# Side-chain replacements in a minibinder against a SpoVG family protein

The target was a SpoVG family protein from Fusobacterium.

Target sequence: MKVTDIKIRLKDEKKVKAIVEVTLDNQLIIHGIRLVQTDKAFVITMPHFKGKGDKYLDLVHPANAGFRKYLTDEIVTKYQELVNKK

Starting minibinder: GPLDEVTESYKGASLTLRRYASGKVLSVYRMPDGEVKAPLEEFARPISRRTLRAMLRARMRRLRAFLDQ

Here is the predicted structure of the unmutated complex.
Amino acid sequence: MKVTDIKIRLKDEKKVKAIVEVTLDNQLIIHGIRLVQTDKAFVITMPHFKGKGDKYLDLVHPANAGFRKYLTDEIVTKYQELVNKK
Amino acid sequence: GPLDEVTESYKGASLTLRRYASGKVLSVYRMPDGEVKAPLEEFARPISRRTLRAMLRARMRRLRAFLDQ
Repeated sequence: MKVTDIKIRLKDEKKVKAIVEVTLDNQLIIHGIRLVQTDKAFVITMPHFKGKGDKYLDLVHPANAGFRKYLTDEIVTKYQELVNKK
Repeated sequence: GPLDEVTESYKGASLTLRRYASGKVLSVYRMPDGEVKAPLEEFARPISRRTLRAMLRARMRRLRAFLDQ
């Protein structure tokens, strides 16, 4: 499964840098992904609920860590291209 | 409007999956504390009611596990 399009809406915020729509295989658009800048790196967050402690329920999510990393890398690349061109 | 929807509830939470002719699927999570989130997915063509019910079962499994912890 491959990313075939990324749409980014920039945010003027310290941590949440963008709202992202990702298209997979030209077949599925996932809405509401957030690009978040942490102290050490950019991460993506899916729509989720936070439980007690460190528990989270992602509502739409990558099935494994490898795919999450792939999505993150694709989104970060597109974001950096966008902010460096404008 | 939506073509149809399917709903399941558990421990004061509910999940409704709503499909549209456009291929949109809205998943409305209503949590026991009143928090609501409704992620949106868009498929290239409408998914079947059978697929929608399968999606509900899979997502409810995760929601139940989350609430049971």

Every structure and binding outcome here came from prediction, not from measurement.

## Design 1: A44L

Binder Ala44, in a loop, lay against target Gln27 and shared a backbone hydrogen bond with it. Leucine was predicted to be damaging, so the starting design remained the running best. The variant could not be placed reliably on the target, perhaps because the larger side chain fitted poorly at the end of the paired strands.

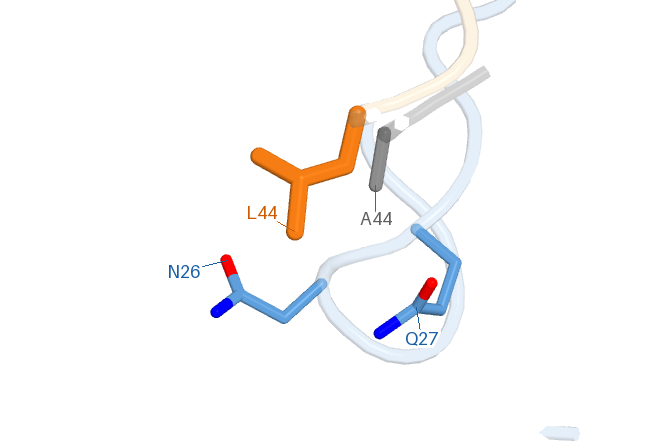
A44L beside target Asn26 and Gln27, with the old side chain in gray, the new one in orange and target residues in blue. Here and below, any dashes link polar atoms that lie close in one sampled model; the text goes by what most predictions agree on, which may be fewer bonds.

## Design 2: M31Y+E42P

In binder strand 3, Met31 touched target Phe49. Glu42, in strand 5, paired its backbone with target Ile29 and hydrogen-bonded to His31. Computed binding went down sharply, and no dependable pose emerged. Proline lacks the amide hydrogen used in strand pairing, making it a likely culprit, although the tyrosine may also have contributed.

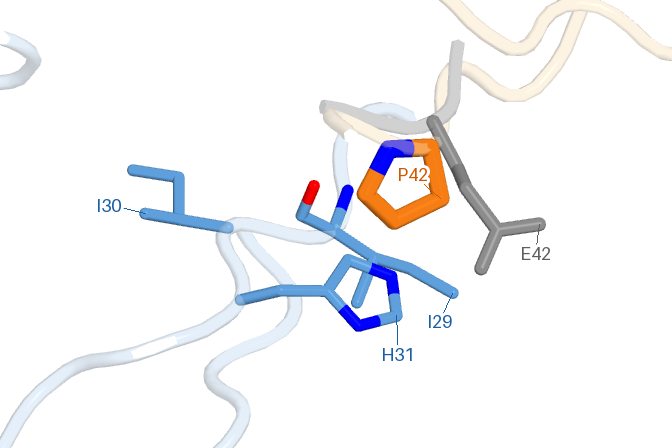
E42P laid onto the earlier design's pose, with target Ile29, Ile30 and His31.

## Design 3: E41V+F43T

Both replacements fell in binder strand 5, where Glu41 rested against target Val60 and Phe43 against Leu28. The pair was computed to be unfavorable. The binder's placement became uncertain. Losing the aromatic cover over target Leu28 was a plausible cause, but neither replacement was tried alone.

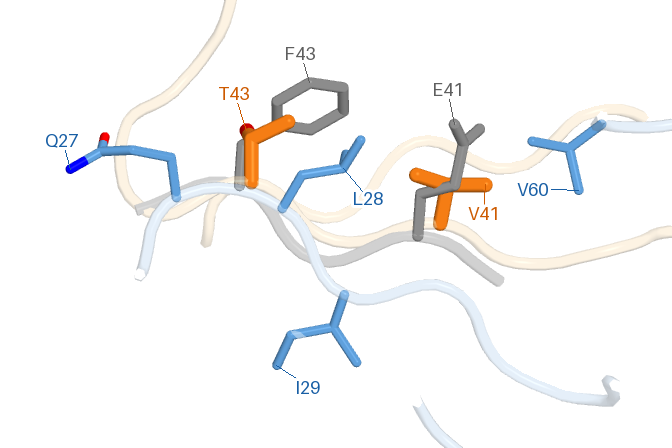
E41V+F43T with target Gln27, Leu28, Ile29 and Val60.

## Design 4: K37I+A44S

Binder Lys37, in strand 4, hydrogen-bonded to the backbone of target His48 and lay against Phe49 and Leu59, while binder Ala44 paired with target Gln27. These replacements were expected to reduce affinity. No trustworthy pose was available to explain why, though an isoleucine side chain cannot supply lysine's hydrogen bond.

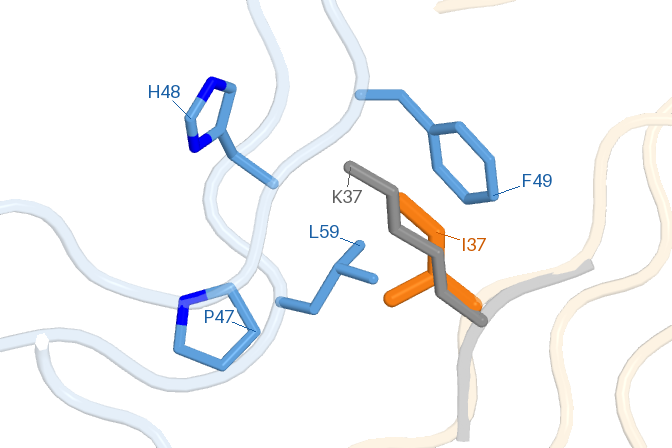
K37I with target Pro47, His48, Phe49 and Leu59.

## Design 5: E35R

Glu35, in binder strand 4, leaned on target Phe49. Arginine was predicted to be strongly advantageous, and this design became the running best. Arg35 kept the Phe49 contact and added a hydrogen bond to the backbone of target Lys50. That bond probably explained much of the gain: arginine can lie along an aromatic ring while donating to a backbone carbonyl, which a charged glutamate cannot do.

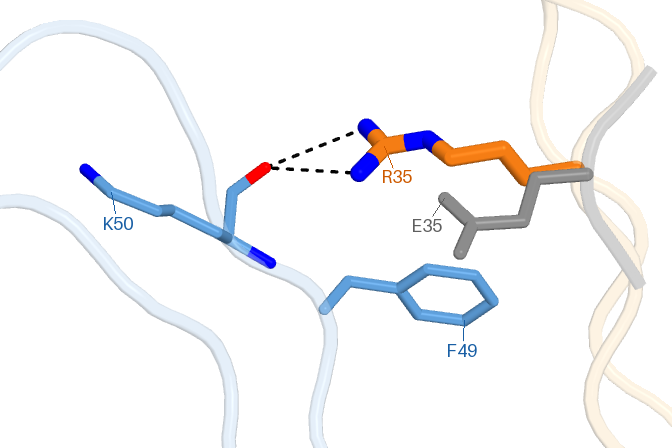
E35R with target Phe49 and Lys50.

## Design 6: V36E+E42T

Binder Val36, in strand 4, only grazed target Phe49, whereas Glu42 was bonded to target Ile29 and His31. Computed binding went up, and both replacements were carried forward.

Glu36 stayed at the margin of the interface. Thr42 kept the hydrogen bonds, but it and binder Arg62 no longer nestled against target His31. Threonine's preference for strands may have helped, yet the contacts did not account for the gain.

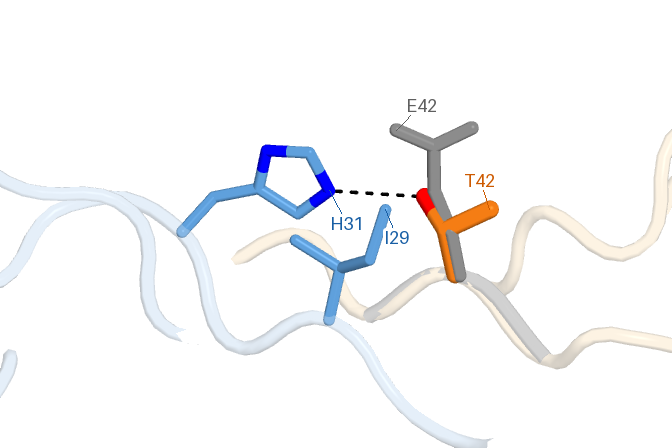
E42T with target Ile29 and His31.

## Design 7: E36V

This replacement returned binder Glu36, which just brushed target Phe49, to valine. The reversal was predicted to be deleterious, so Glu36 stayed. Valine was equally peripheral, and binder Arg62 regained its contact with target His61. Glutamate was therefore preferred in this background, possibly through charge or solvent exposure rather than direct contact.

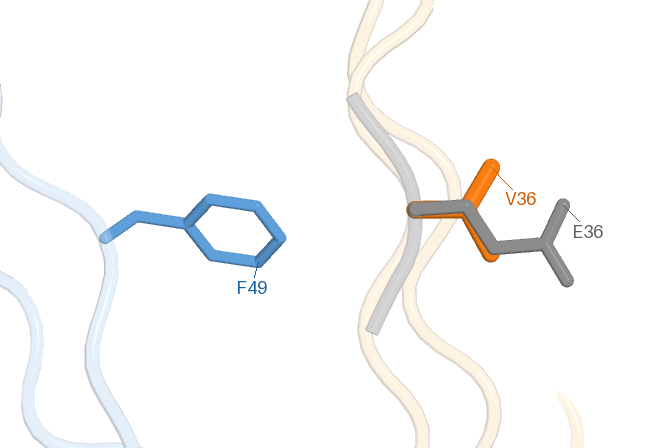
E36V beside target Phe49.

## Design 8: K37P+A44V

Binder Lys37 engaged target His48, Phe49 and Leu59, and Ala44 paired with target Gln27. The combination was computed to be highly unfavorable. Val44 preserved the pairing, but Pro37 made no lasting contact. Binder Arg35 also lost target Phe49 and Lys50, while other contacts rearranged. Proline probably disturbed strand 4, though a cost from valine could not be excluded.

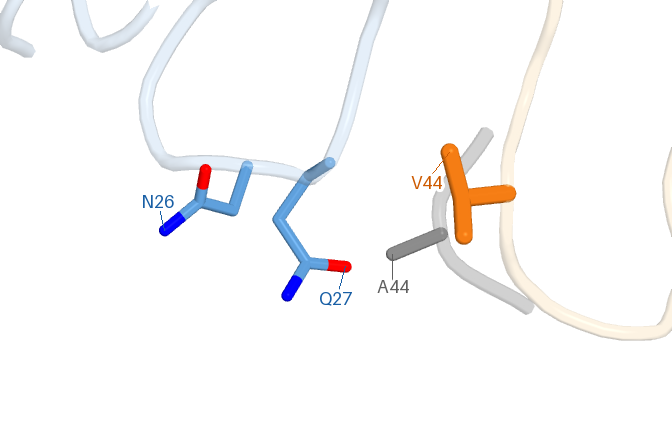
A44V with target Asn26 and Gln27.

## Design 9: K37F+T42E

In the running best, Lys37 reached the backbone of target His48, and Thr42 bonded to target Ile29 and His31. A large fall in computed binding followed their replacement, with no convincing placement of the binder. Glutamate at position 42 had been compatible with the earlier interface, so suspicion fell more on phenylalanine, whose bulky ring cannot replace lysine's hydrogen bond.

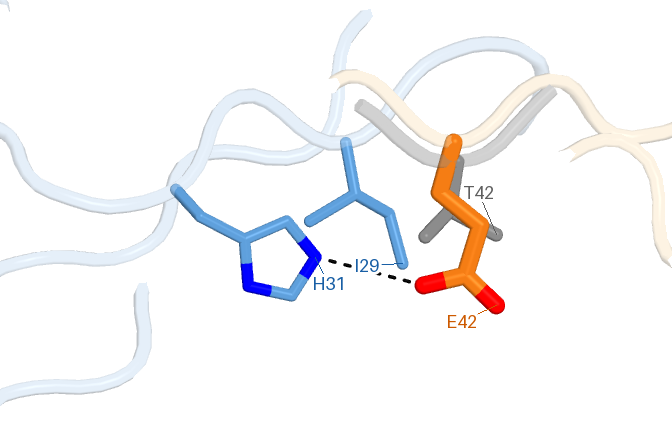
T42E with target Ile29 and His31.

## Design 10: K37E+L40M

Binder Leu40, in strand 5, touched target His31 and paired with its backbone, while Lys37 bonded to target His48. The replacements were predicted to be damaging. Met40 retained leucine's contacts, and Glu37 still lay against target Phe49 and Leu59, but the His48 bond was gone. This suggested that position 37 needed a donor tip as well as a hydrocarbon stem, although methionine's effect was not separated.

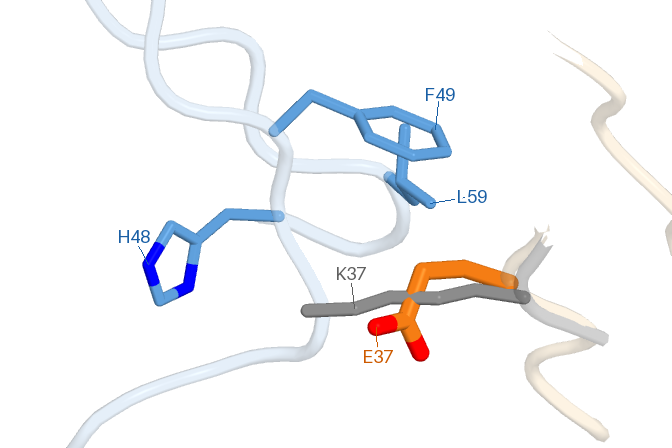
K37E with target His48, Phe49 and Leu59.

## Design 11: R35E+T42E

The starting residues were restored at binder Arg35, which contacted target Phe49 and Lys50, and Thr42, which contacted target Ile29 and His31. This was expected to reduce affinity greatly. Binder Glu42 and Arg62 settled against target His31 and His61 again, but the bond to Lys50 disappeared. Its loss was the likeliest cause, in keeping with design 5.

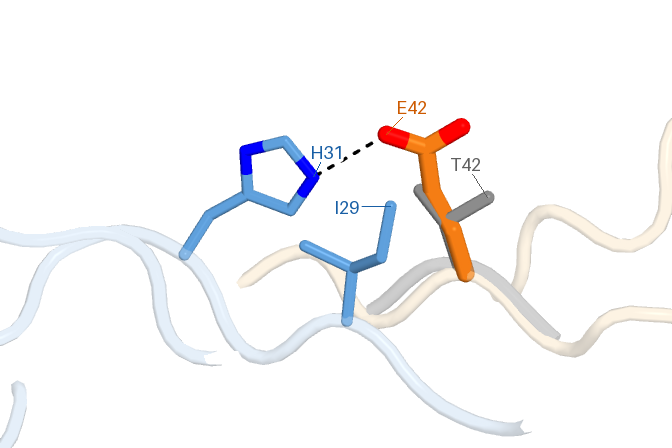
T42E beside target Ile29 and His31.

## Design 12: R35M+Q69F

Binder Arg35 lay along target Phe49 and bonded to Lys50, while the terminal Gln69 made only glancing contact with target Lys55. Together, the replacements were predicted to be severely deleterious. The bound arrangement was left unresolved. Methionine is long but lacks arginine's donor groups, a possible explanation that could not be disentangled from the added phenylalanine.

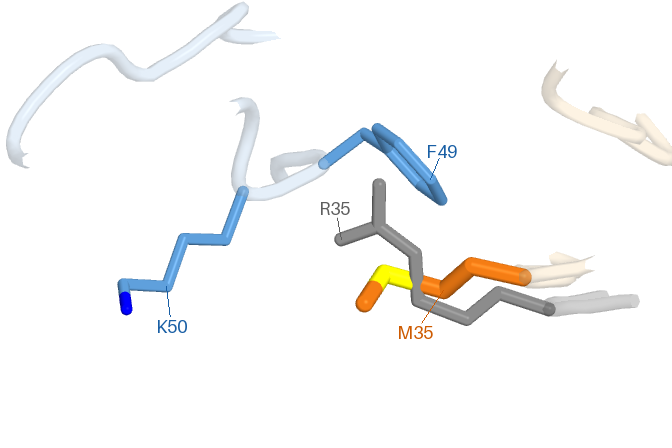
R35M with target Phe49 and Lys50.

## Design 13: R62E

From the binder's helix, Arg62 touched target Leu57 and hydrogen-bonded to the backbone of Asp58. The charge reversal was predicted to be neutral, leaving the running best unchanged. Glu62 gave up those contacts and bonded to target His61 instead, so the gain and losses may have roughly cancelled.

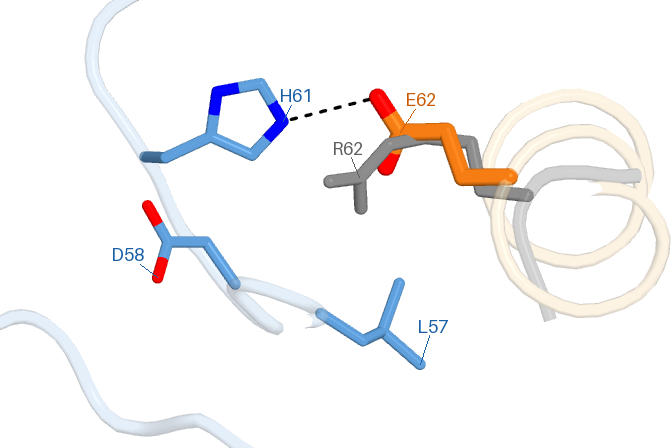
R62E with target Leu57, Asp58 and His61.

## Design 14: L63P

Leu63, also in the binder's helix, scarcely reached target Leu57. With proline there, computed binding went down steeply. The binder had no well-defined position on the target. Since little direct contact was at stake, proline probably distorted the helix that presented binder Arg62 and Phe66.

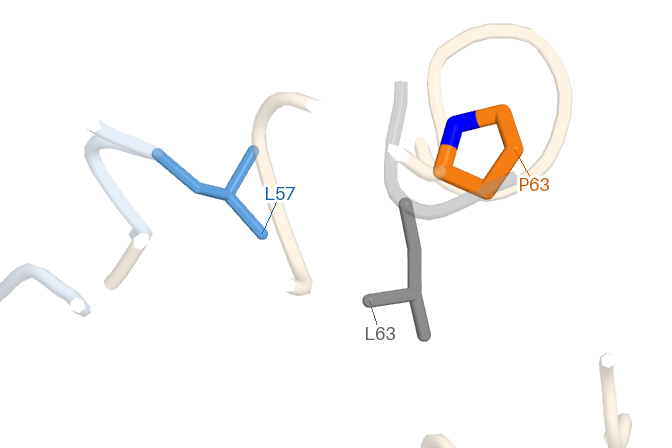
L63P laid onto the earlier design's pose, with target Leu57.

## Design 15: F43E+F66Y

Binder Phe43 covered target Leu28, and Phe66, in the helix, sat among target Phe49, Gly51, Tyr56 and Leu57. This design was computed to be very unfavorable.

The binder shifted. Glu43 left Leu28 and paired with the backbone of target Gln27, while Tyr66 bonded to the Gly51 backbone and traded Phe49 for Lys55. Binder Leu40 lost target His31, and binder Pro39 lost target Val60. The new hydrogen bonds apparently could not compensate for disrupted strand pairing and nonpolar contact.

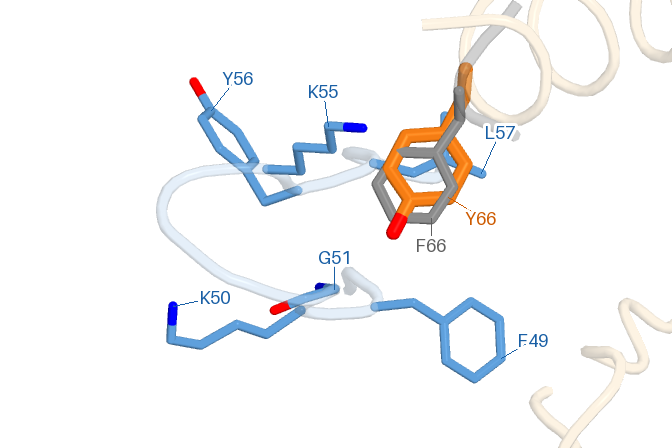
F66Y with target Phe49, Lys50, Gly51, Lys55, Tyr56 and Leu57.

## Design 16: P39Y+F66M

Pro39, in the binder loop between strands 4 and 5, fitted against target Pro47, Leu59 and Val60. Binder Phe66 occupied the patch around target Tyr56 and Leu57. Replacing both was predicted to be highly damaging, and no reliable complex resulted. Tyrosine may have crowded the loop, or methionine may have substituted poorly for a flat ring.

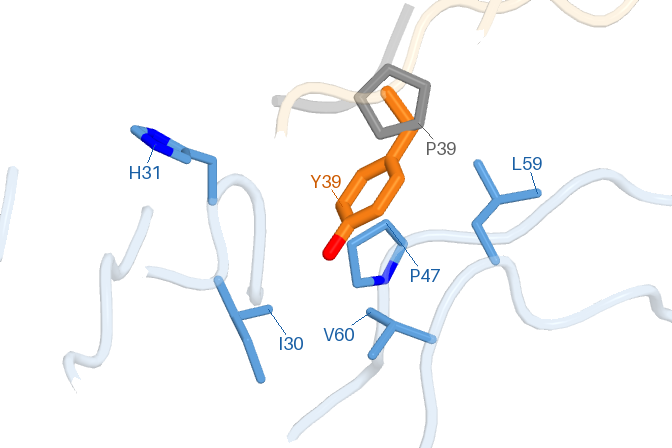
P39Y with target Ile30, His31, Pro47, Leu59 and Val60.

## Design 17: R59K+R62E

In the binder's helix, Arg59 skimmed target Leu59 and Val60, and Arg62 contacted target Leu57 and Asp58. The pair was expected to enhance affinity and became the running best.

Lys59 hydrogen-bonded to the backbone of target Leu59, and Glu62 both bonded to and rested against target His61, although binder Pro39 lost target Val60. Because R62E alone had been predicted to be neutral, lysine appeared to make the difference, plausibly through its new bond. Whether it needed Glu62 remained untested.

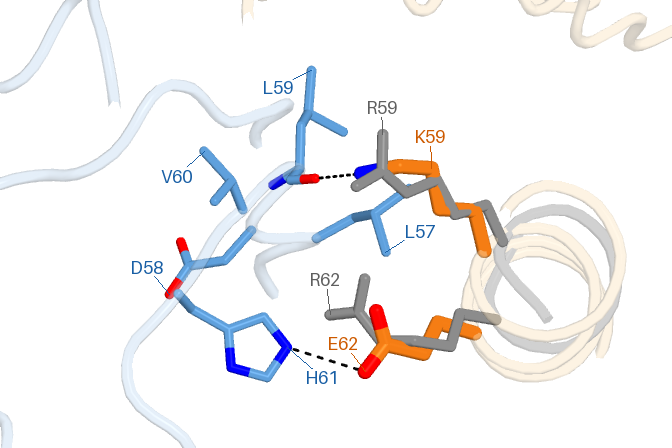
R59K+R62E with target Leu57, Asp58, Leu59, Val60 and His61.

## The final design: E35R+V36E+E42T+R59K+R62E

Design 17 was the best overall, with a confidently modelled interface and predicted binding far above that of the start.

Final sequence: GPLDEVTESYKGASLTLRRYASGKVLSVYRMPDGREKAPLETFARPISRRTLRAMLRAKMRELRAFLDQ

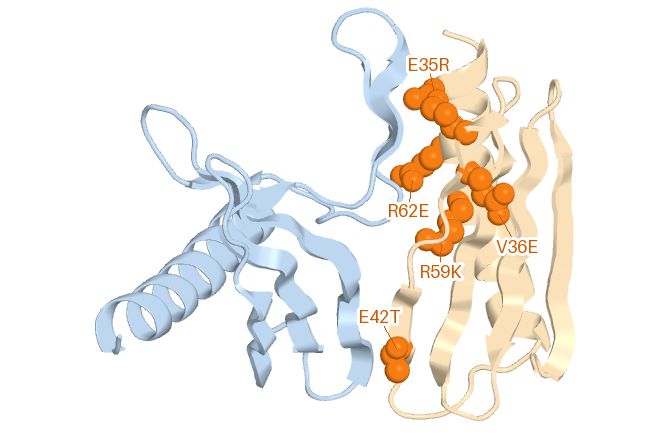
The final complex, with the target in pale blue, the binder in pale orange and side chains that differ from the start as orange spheres.

## What the target wanted from a binder

The predictions favored a binder whose backbone at positions 40, 42 and 44 paired with target His31, Ile29 and Gln27. The preferred side chains there were leucine, threonine and a small alanine, with binder Phe43 covering target Leu28. Further nonpolar contact came from binder Tyr29 and Met31 at target Phe49, a compact Pro39 at target Pro47 and Leu59, and an aromatic Phe66 at target Gly51, Tyr56 and Leu57.

They also favored long, positively charged donors reaching the target's backbone: binder Arg35 to Lys50, Lys37 to His48 and Lys59 to Leu59. The evidence was clearest for Arg35. Glutamate was preferred to valine at binder position 36, and at position 62 it suited target His61 when accompanied by Lys59.

The predictions argued against proline in the binder's helix or interface strands and against leucine at position 44. They also disfavored designs that removed the donors at 35 or 37 or replaced the rings at 39, 43 or 66, although most of these warnings rested on paired replacements.